Designing a minibinder against a bacterial DUF4258 domain-containing protein

Let's begin with the surface our binder is to cover. It belongs to a bacterial DUF4258 domain-containing protein, and it consists of several strands and a loop, flanked by helices.

Here is the target: MPLEIEFSKHSLLKIDILKSHGIEITKEKIEEIIKTPDKIELGYKERLIAQKVIDEIHVLRVVYESSSEKIYVVTVYPGRRLRYEKD

And here is our starting design, a helical minibinder of 67 residues: DRRRFMRLFRRLLKNFSPRVQKFLREQADGLEAEVFEVLETGSDAEVEAALKRAMKQMAEAYLKALQ

The two are predicted to dock like this:
């Protein structure tokens, strides 16, 4: 049963911003990150943050809400692996 | 908290045109989500710097899309 993933207008703009800075991330990649993350953390307002490495020095963090059978992507942003992989 | 975020956000909004301010207000929830970690641990200056950067990027993307 495929999970339905919707993107906020904000998150779609973030994809464009990242592409303009040389970080090409597609909706399909974000969906992959949500489905097979390196880790998941709790964010504010009971949101979830799926994180996955995307290159040698960066992870992508995907902030989403999960309800029923839908996932709603609130925003995405890159981060340094050194900051976010401290385990 | 949300009150601290909104105070800093509103102060920074004044640096943008009215049309861009309206757009950025629609992005407030996403912007708060992006800076939440620094909101928890950072000074007002650190939060302002992170938020200003995020707002500028969103404003530039919005204005580019209008072309």
């Amino acid at each position: 049963m495929p999970l339905e993933i919707e993107f906020s207008k904000h998150s779609l703009l973030k994809i464009d911003i990242l592409k303009s800075h040389g970080i090409e991330i597609t909706k399909e990649k974000i969906e992959e990150i949500i489905k097979t993350p390196d880790k998941i953390e709790l964010g504010y307002k009971e949101r979830l943050i799926a994180q996955k490495v995307i290159d040698e020095i960066h992870v992508l963090r995907v902030v989403y809400e999960s309800s029923s059978e839908k996932i709603y992507v609130v925003t995405v942003y890159p981060g340094r692996r050194l900051r976010y992989e401290k385990d | 908290d949300r009150r601290r975020f909104m105070r800093l956000f509103r102060r920074l909004l004044k640096n943008f045109s009215p049309r861009v301010q309206k757009f950025l207000r629609e992005q407030a929830d996403g912007l708060e989500a992006e800076v939440f970690e620094v909101l928890e641990t950072g000074s007002d200056a650190e939060v302002e710097a992170a938020l200003k950067r995020a707002m500028k990027q969103m404003a530039e993307a919005y204005l580019k899309a209008l072309q």

All the structures and binding outcomes we discuss are computational estimates, and none has been measured. Each variant is built on the current lead and compared with it. At first that is the starting design, which has no reliable placement on the target.

1. Once G30Y/A33F/A61W is made, the interaction with the target is predicted to weaken. Small residues in the binder's second and third helices become bulky aromatics. Neither version docks convincingly, so contacts cannot tell us why.

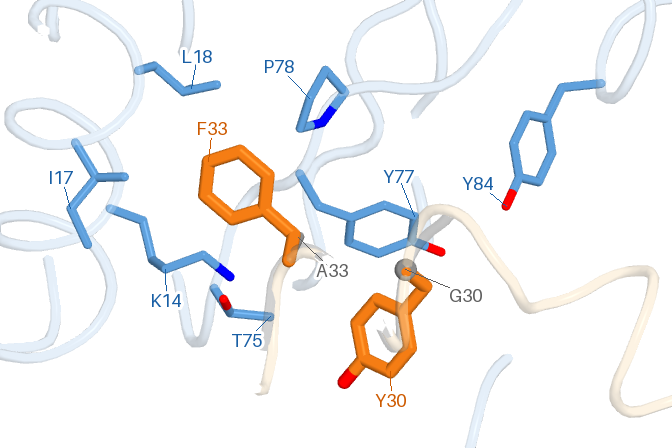
A33F and G30Y near target K14, I17 and Y77, with the old binder laid onto the new pose, old side chains gray, new ones orange and target residues blue. These views use one predicted model apiece and draw its polar contacts as dashes; some don't hold up in repeat predictions, and the text doesn't count them.

2. Following G30T/E37V/Q57H, the modelled complex shows impaired binding. The binder's second helix takes on beta-branched residues, which generally suit helices poorly, and loses an acid. With the placement still uncertain, these are only possible causes.

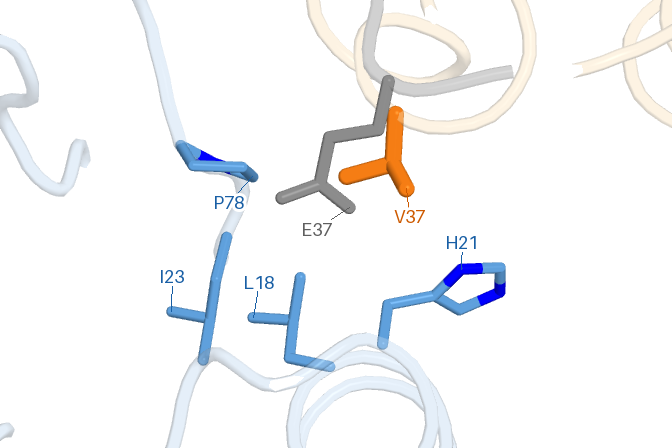
E37V near target L18, H21 and I23, with the old binder laid onto the new pose.

3. Following D29N/E34F/Q57F, predicted binding to the target is reduced. Acids leave the binder's second helix, and both it and the third gain a phenylalanine. We again have no dependable contacts to interpret.

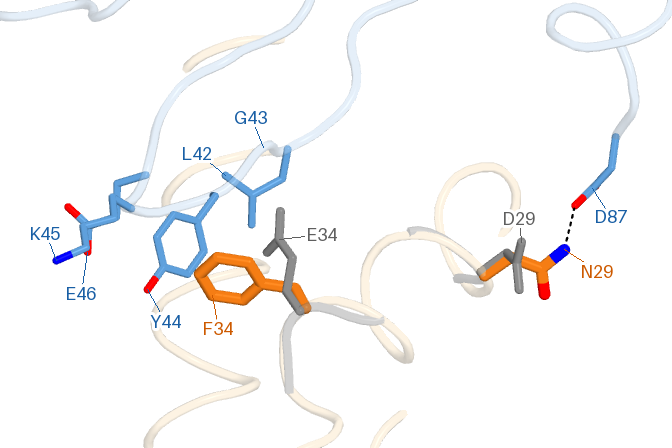
E34F and D29N near target L42, Y44 and K45, with the old binder superimposed on the new pose.

4. Once Q27M/D29I/E37R is made, the interaction is expected to suffer. The binder's second helix becomes greasier and more positive, yet still finds no definite position on the target.

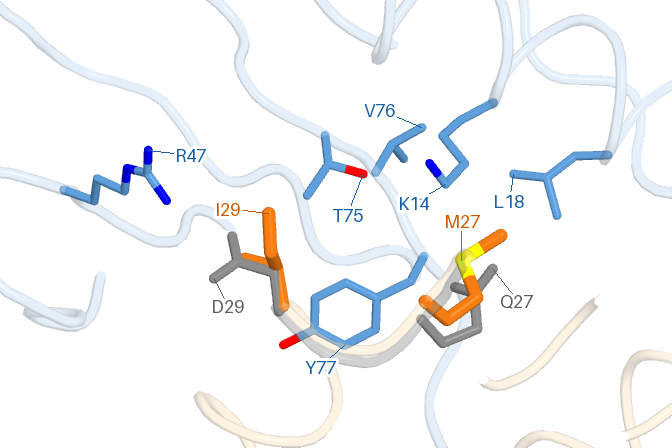
Q27M and D29I near target K14, R47 and Y77, with the old binder laid onto the new pose.

5. Following D29E/G30N/E34L, the complex shows poorer computed binding. In that same helix, one acid lengthens, another becomes hydrophobic, and glycine gives way to an amide. The docking remains too doubtful to explain this, and we keep the starting design.

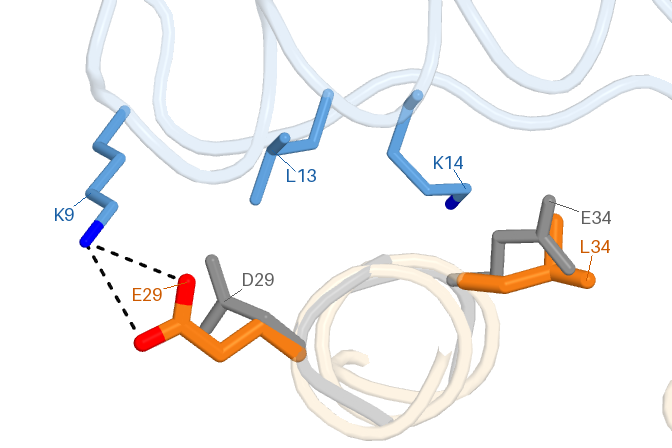
E34L and D29E near target K9, L13 and K14, with the old binder superimposed on the new pose.

6. Following E37D/E40Q/M58F, predicted binding is greatly enhanced, and this becomes the current lead. Now we have an interface to read. On the binder's second helix, D37 forms a salt bridge with target R61, hydrogen-bonds to target Y77 and Y84, and rests against the latter. On the third, F58 nestles against target H10, L13, K14 and I17. Binder Q40 makes no consistent contact here. The acid and the ring plausibly anchor separate patches, but we cannot divide the credit.

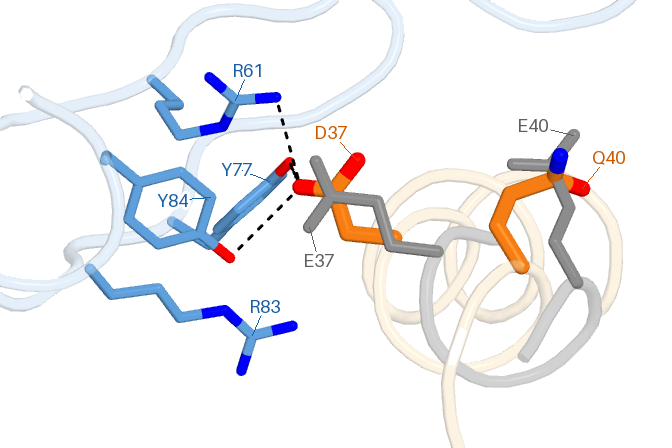
E37D and E40Q with target R61, Y77, R83 and Y84.

7. Once R2S is made, the modelled interaction is strengthened, and we carry the change forward. In the loop at the binder's N-terminus, arginine only grazes target Y44, whereas serine hydrogen-bonds to it. That bond may explain the gain, as may removing a positive charge near target K45.

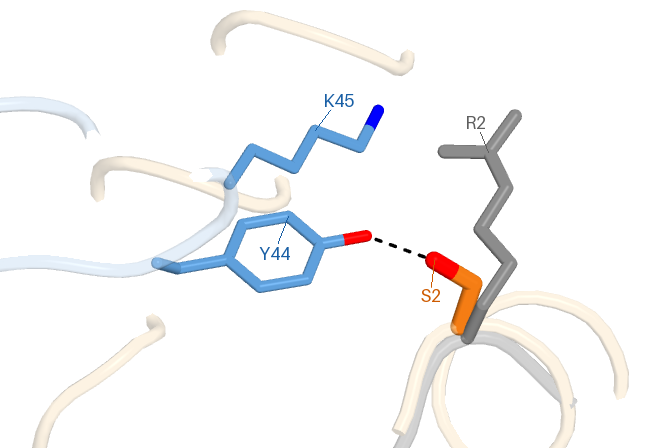
R2S with target Y44 and K45.

8. Following S2D/F36W/F58G, the complex shows severely impaired binding in the prediction. Binder D2 trades the hydrogen bond to target Y44 for a salt bridge with target K45, while W36 leans on Y44 just as phenylalanine does. Binder G58 hardly reaches target L13 and I17. Elsewhere, binder Q27 and E34 gain packing, and E32 loses its hydrogen bond to target Y44. Losing the F58 ring seems the likeliest cause, though it is not tested alone.

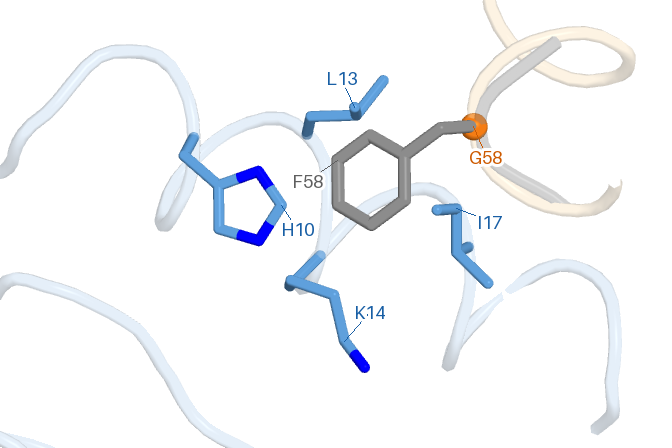
F58G with target H10, L13, K14 and I17.

9. Following L31R/E34H/Q57R, computed binding is sharply reduced. In the current lead, binder L31 lies against target H10, Q57 against target I17, and E34 pairs with target K14 while touching Y77. The variant has no trustworthy placement. Adding arginines and removing an acid probably suits this positively charged surface badly.

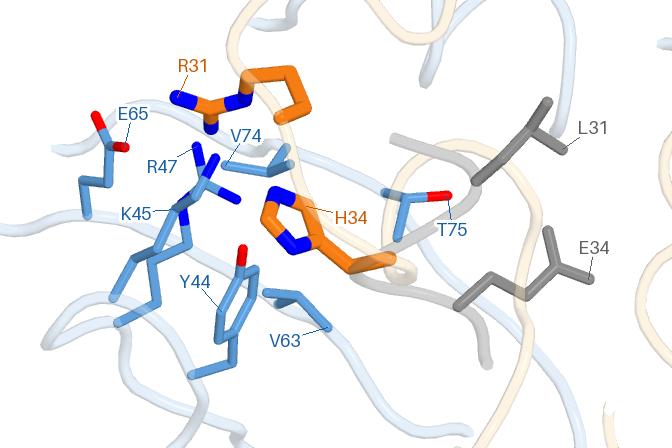
E34H and L31R near target K45, R47 and T75, with the variant laid onto the earlier design's pose.

10. Once Q27M/D29N/A33K is made, the predicted interaction is badly undermined. In the current lead, binder Q27 hydrogen-bonds to target H10, D29 forms salt bridges with target K45 and R47, and A33 skims target R47, V63, V74, T75 and Y77. The variant no longer docks reliably. Perhaps lysine is too long and too positive for that space, especially with the nearby acid neutralized.

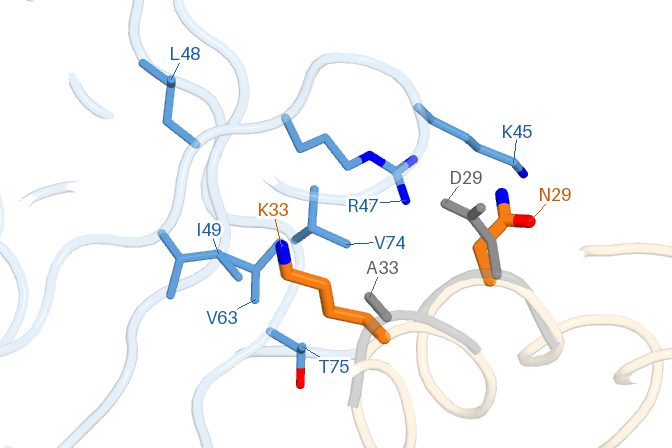
A33K and D29N near target K45, R47 and V63, with the variant superimposed on the earlier design's pose.

11. Following V35L/F36Y/K56E, the modelled complex shows much improved binding, and this becomes the current lead. Binder F36 rests on target Y44. Tyrosine keeps that contact, adds packing with target G43 and I49, and hydrogen-bonds to the backbone of target L42. Binder positions 35 and 56 make no lasting contact before or after, so the new hydroxyl is an attractive explanation, though not an isolated one. Meanwhile, binder E34 gains hydrogen bonds to target H10 and T75, and binder S2 and E32 lose theirs to target Y44.

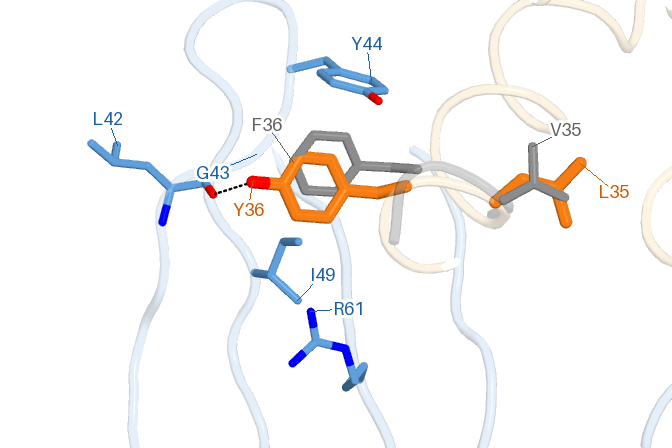
F36Y and V35L with target L42, G43, Y44 and I49.

12. Following D29H/E32L/D37S, binding is expected to fall steeply. Binder H29 keeps just a hydrogen bond to target R47, and L32 still touches target Y44 but cannot pair with K45. Binder S37 hydrogen-bonds to target R61, giving up the salt bridge and the tyrosine contacts. Binder E34 also lets go of target H10 and T75. Neutral contacts appear to be poor substitutes for these charge pairs.

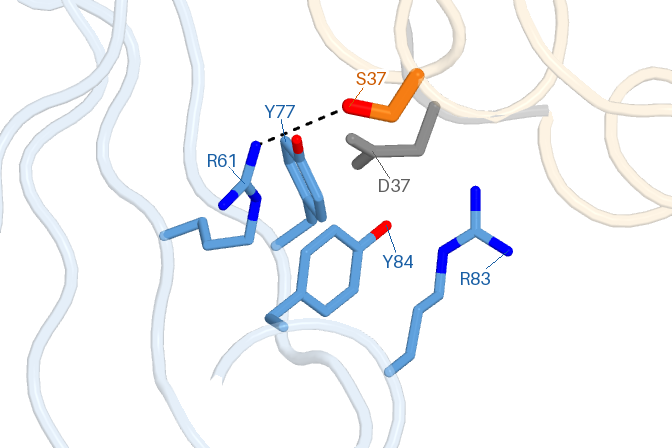
D37S with target R61, Y77, R83 and Y84.

13. Once D29I/G30S/L39I is made, the computed interaction is greatly weakened. Binder I29 merely brushes target R47, its salt bridges gone, and I39 loses leucine's contact with target Y44. Binder S30 touches more than glycine does, meeting target H10 and hydrogen-bonding to the V74 backbone. But binder E32 loses target K45, and binder Y36 loses its backbone bond. New contacts, including a restored bond from binder S2 to target Y44, apparently cannot compensate.

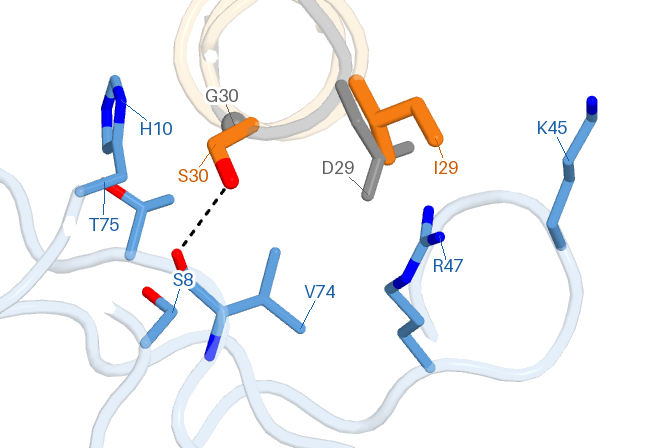
G30S and D29I with target H10, K45, R47 and V74.

14. Following D29E/G30Q/A33Y, the complex shows far poorer predicted binding. The variant has no dependable placement, even though binder position 29 keeps its charge. In the current lead, binder G30 and A33 lightly touch the target strand at V74 and T75, so larger residues may push the helix away.

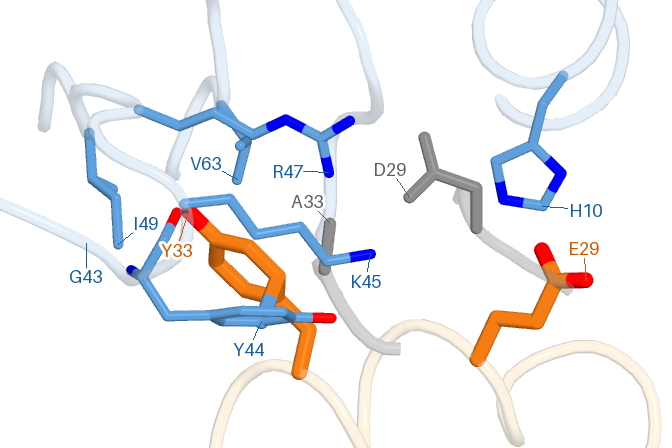
A33Y and D29E with target Y44, K45, R47 and V63.

15. Following E32D/E34L/D37I, modelled binding is heavily reduced. The binder sits differently, leaving behind the salt bridges these positions make with target K45, K14 and R61. Binder D32 now pairs with target R80, L34 lies against target L18, H21, I23 and P78, and I37 just reaches target I57. This suggests that the acids help set where the helix lies.

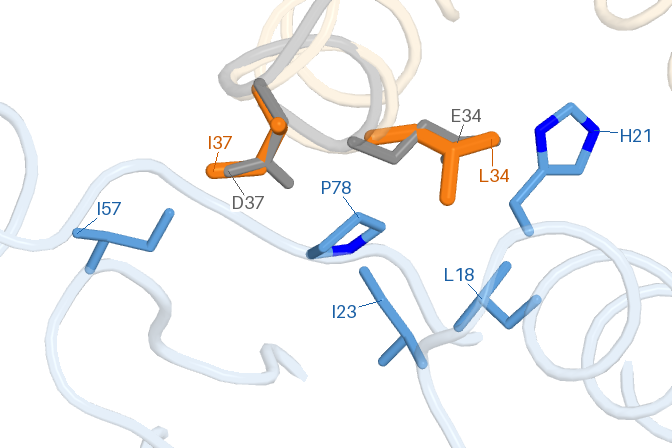
E34L and D37I near target L18, H21, I57 and P78, with the old binder laid onto the new pose.

16. Once Q27M/D29E/E34N is made, the interaction is predicted to weaken drastically. Methionine cannot reproduce binder Q27's hydrogen bond to target H10. Asparagine lacks the charge and reach with which binder E34 engages target K14, H10 and T75, and the longer acid at 29 may fit target K45 and R47 less well. These remain inferences, since the variant cannot be placed with confidence.

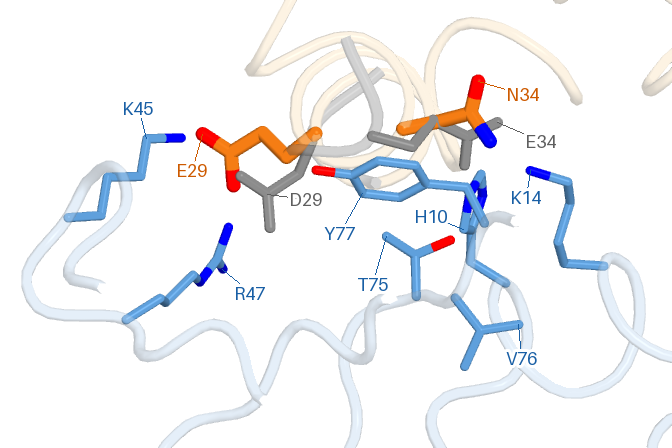
E34N and D29E near target H10, K14, K45 and R47, with the variant laid onto the earlier design's pose.

Our best design overall is therefore variant 11, which carries R2S/V35L/F36Y/E37D/E40Q/K56E/M58F. It is predicted to bind far better than the start, through a confidently modelled interface.

Here is its sequence: DSRRFMRLFRRLLKNFSPRVQKFLREQADGLEAELYDVLQTGSDAEVEAALKRAMEQFAEAYLKALQ

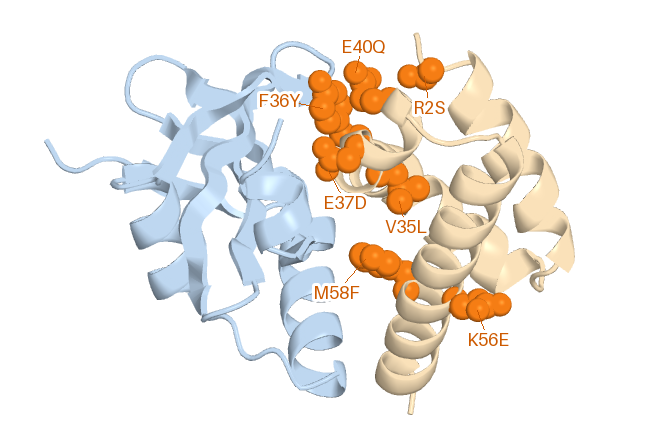
The whole final complex, with the target pale blue, the binder pale orange and side chains that differ from the start as orange spheres.

So what does this target want? Most changes come in groups, so our reading of single positions is tentative. The predictions favor an acidic second helix on the binder: D29 for target K45 and R47, E32 for target K45, E34 for target K14, and the short D37 for target R61, Y77 and Y84.

They also favor well-placed aromatics. Binder Y36 combines packing around target Y44 with a backbone hydrogen bond, and binder F58 covers the target helix from H10 to I17. Binder F23, Q27, L31, Q57 and A61 support that helical patch, while L39 and, in the final model, Q40 engage target Y44. Serine is preferred to arginine at binder position 2, although its hydrogen bond does not persist.

Finally, the predictions favor keeping binder positions 30 and 33 tiny. They argue against neutralizing the acids, bringing positive charge to this face, or stripping away the ring at binder position 58.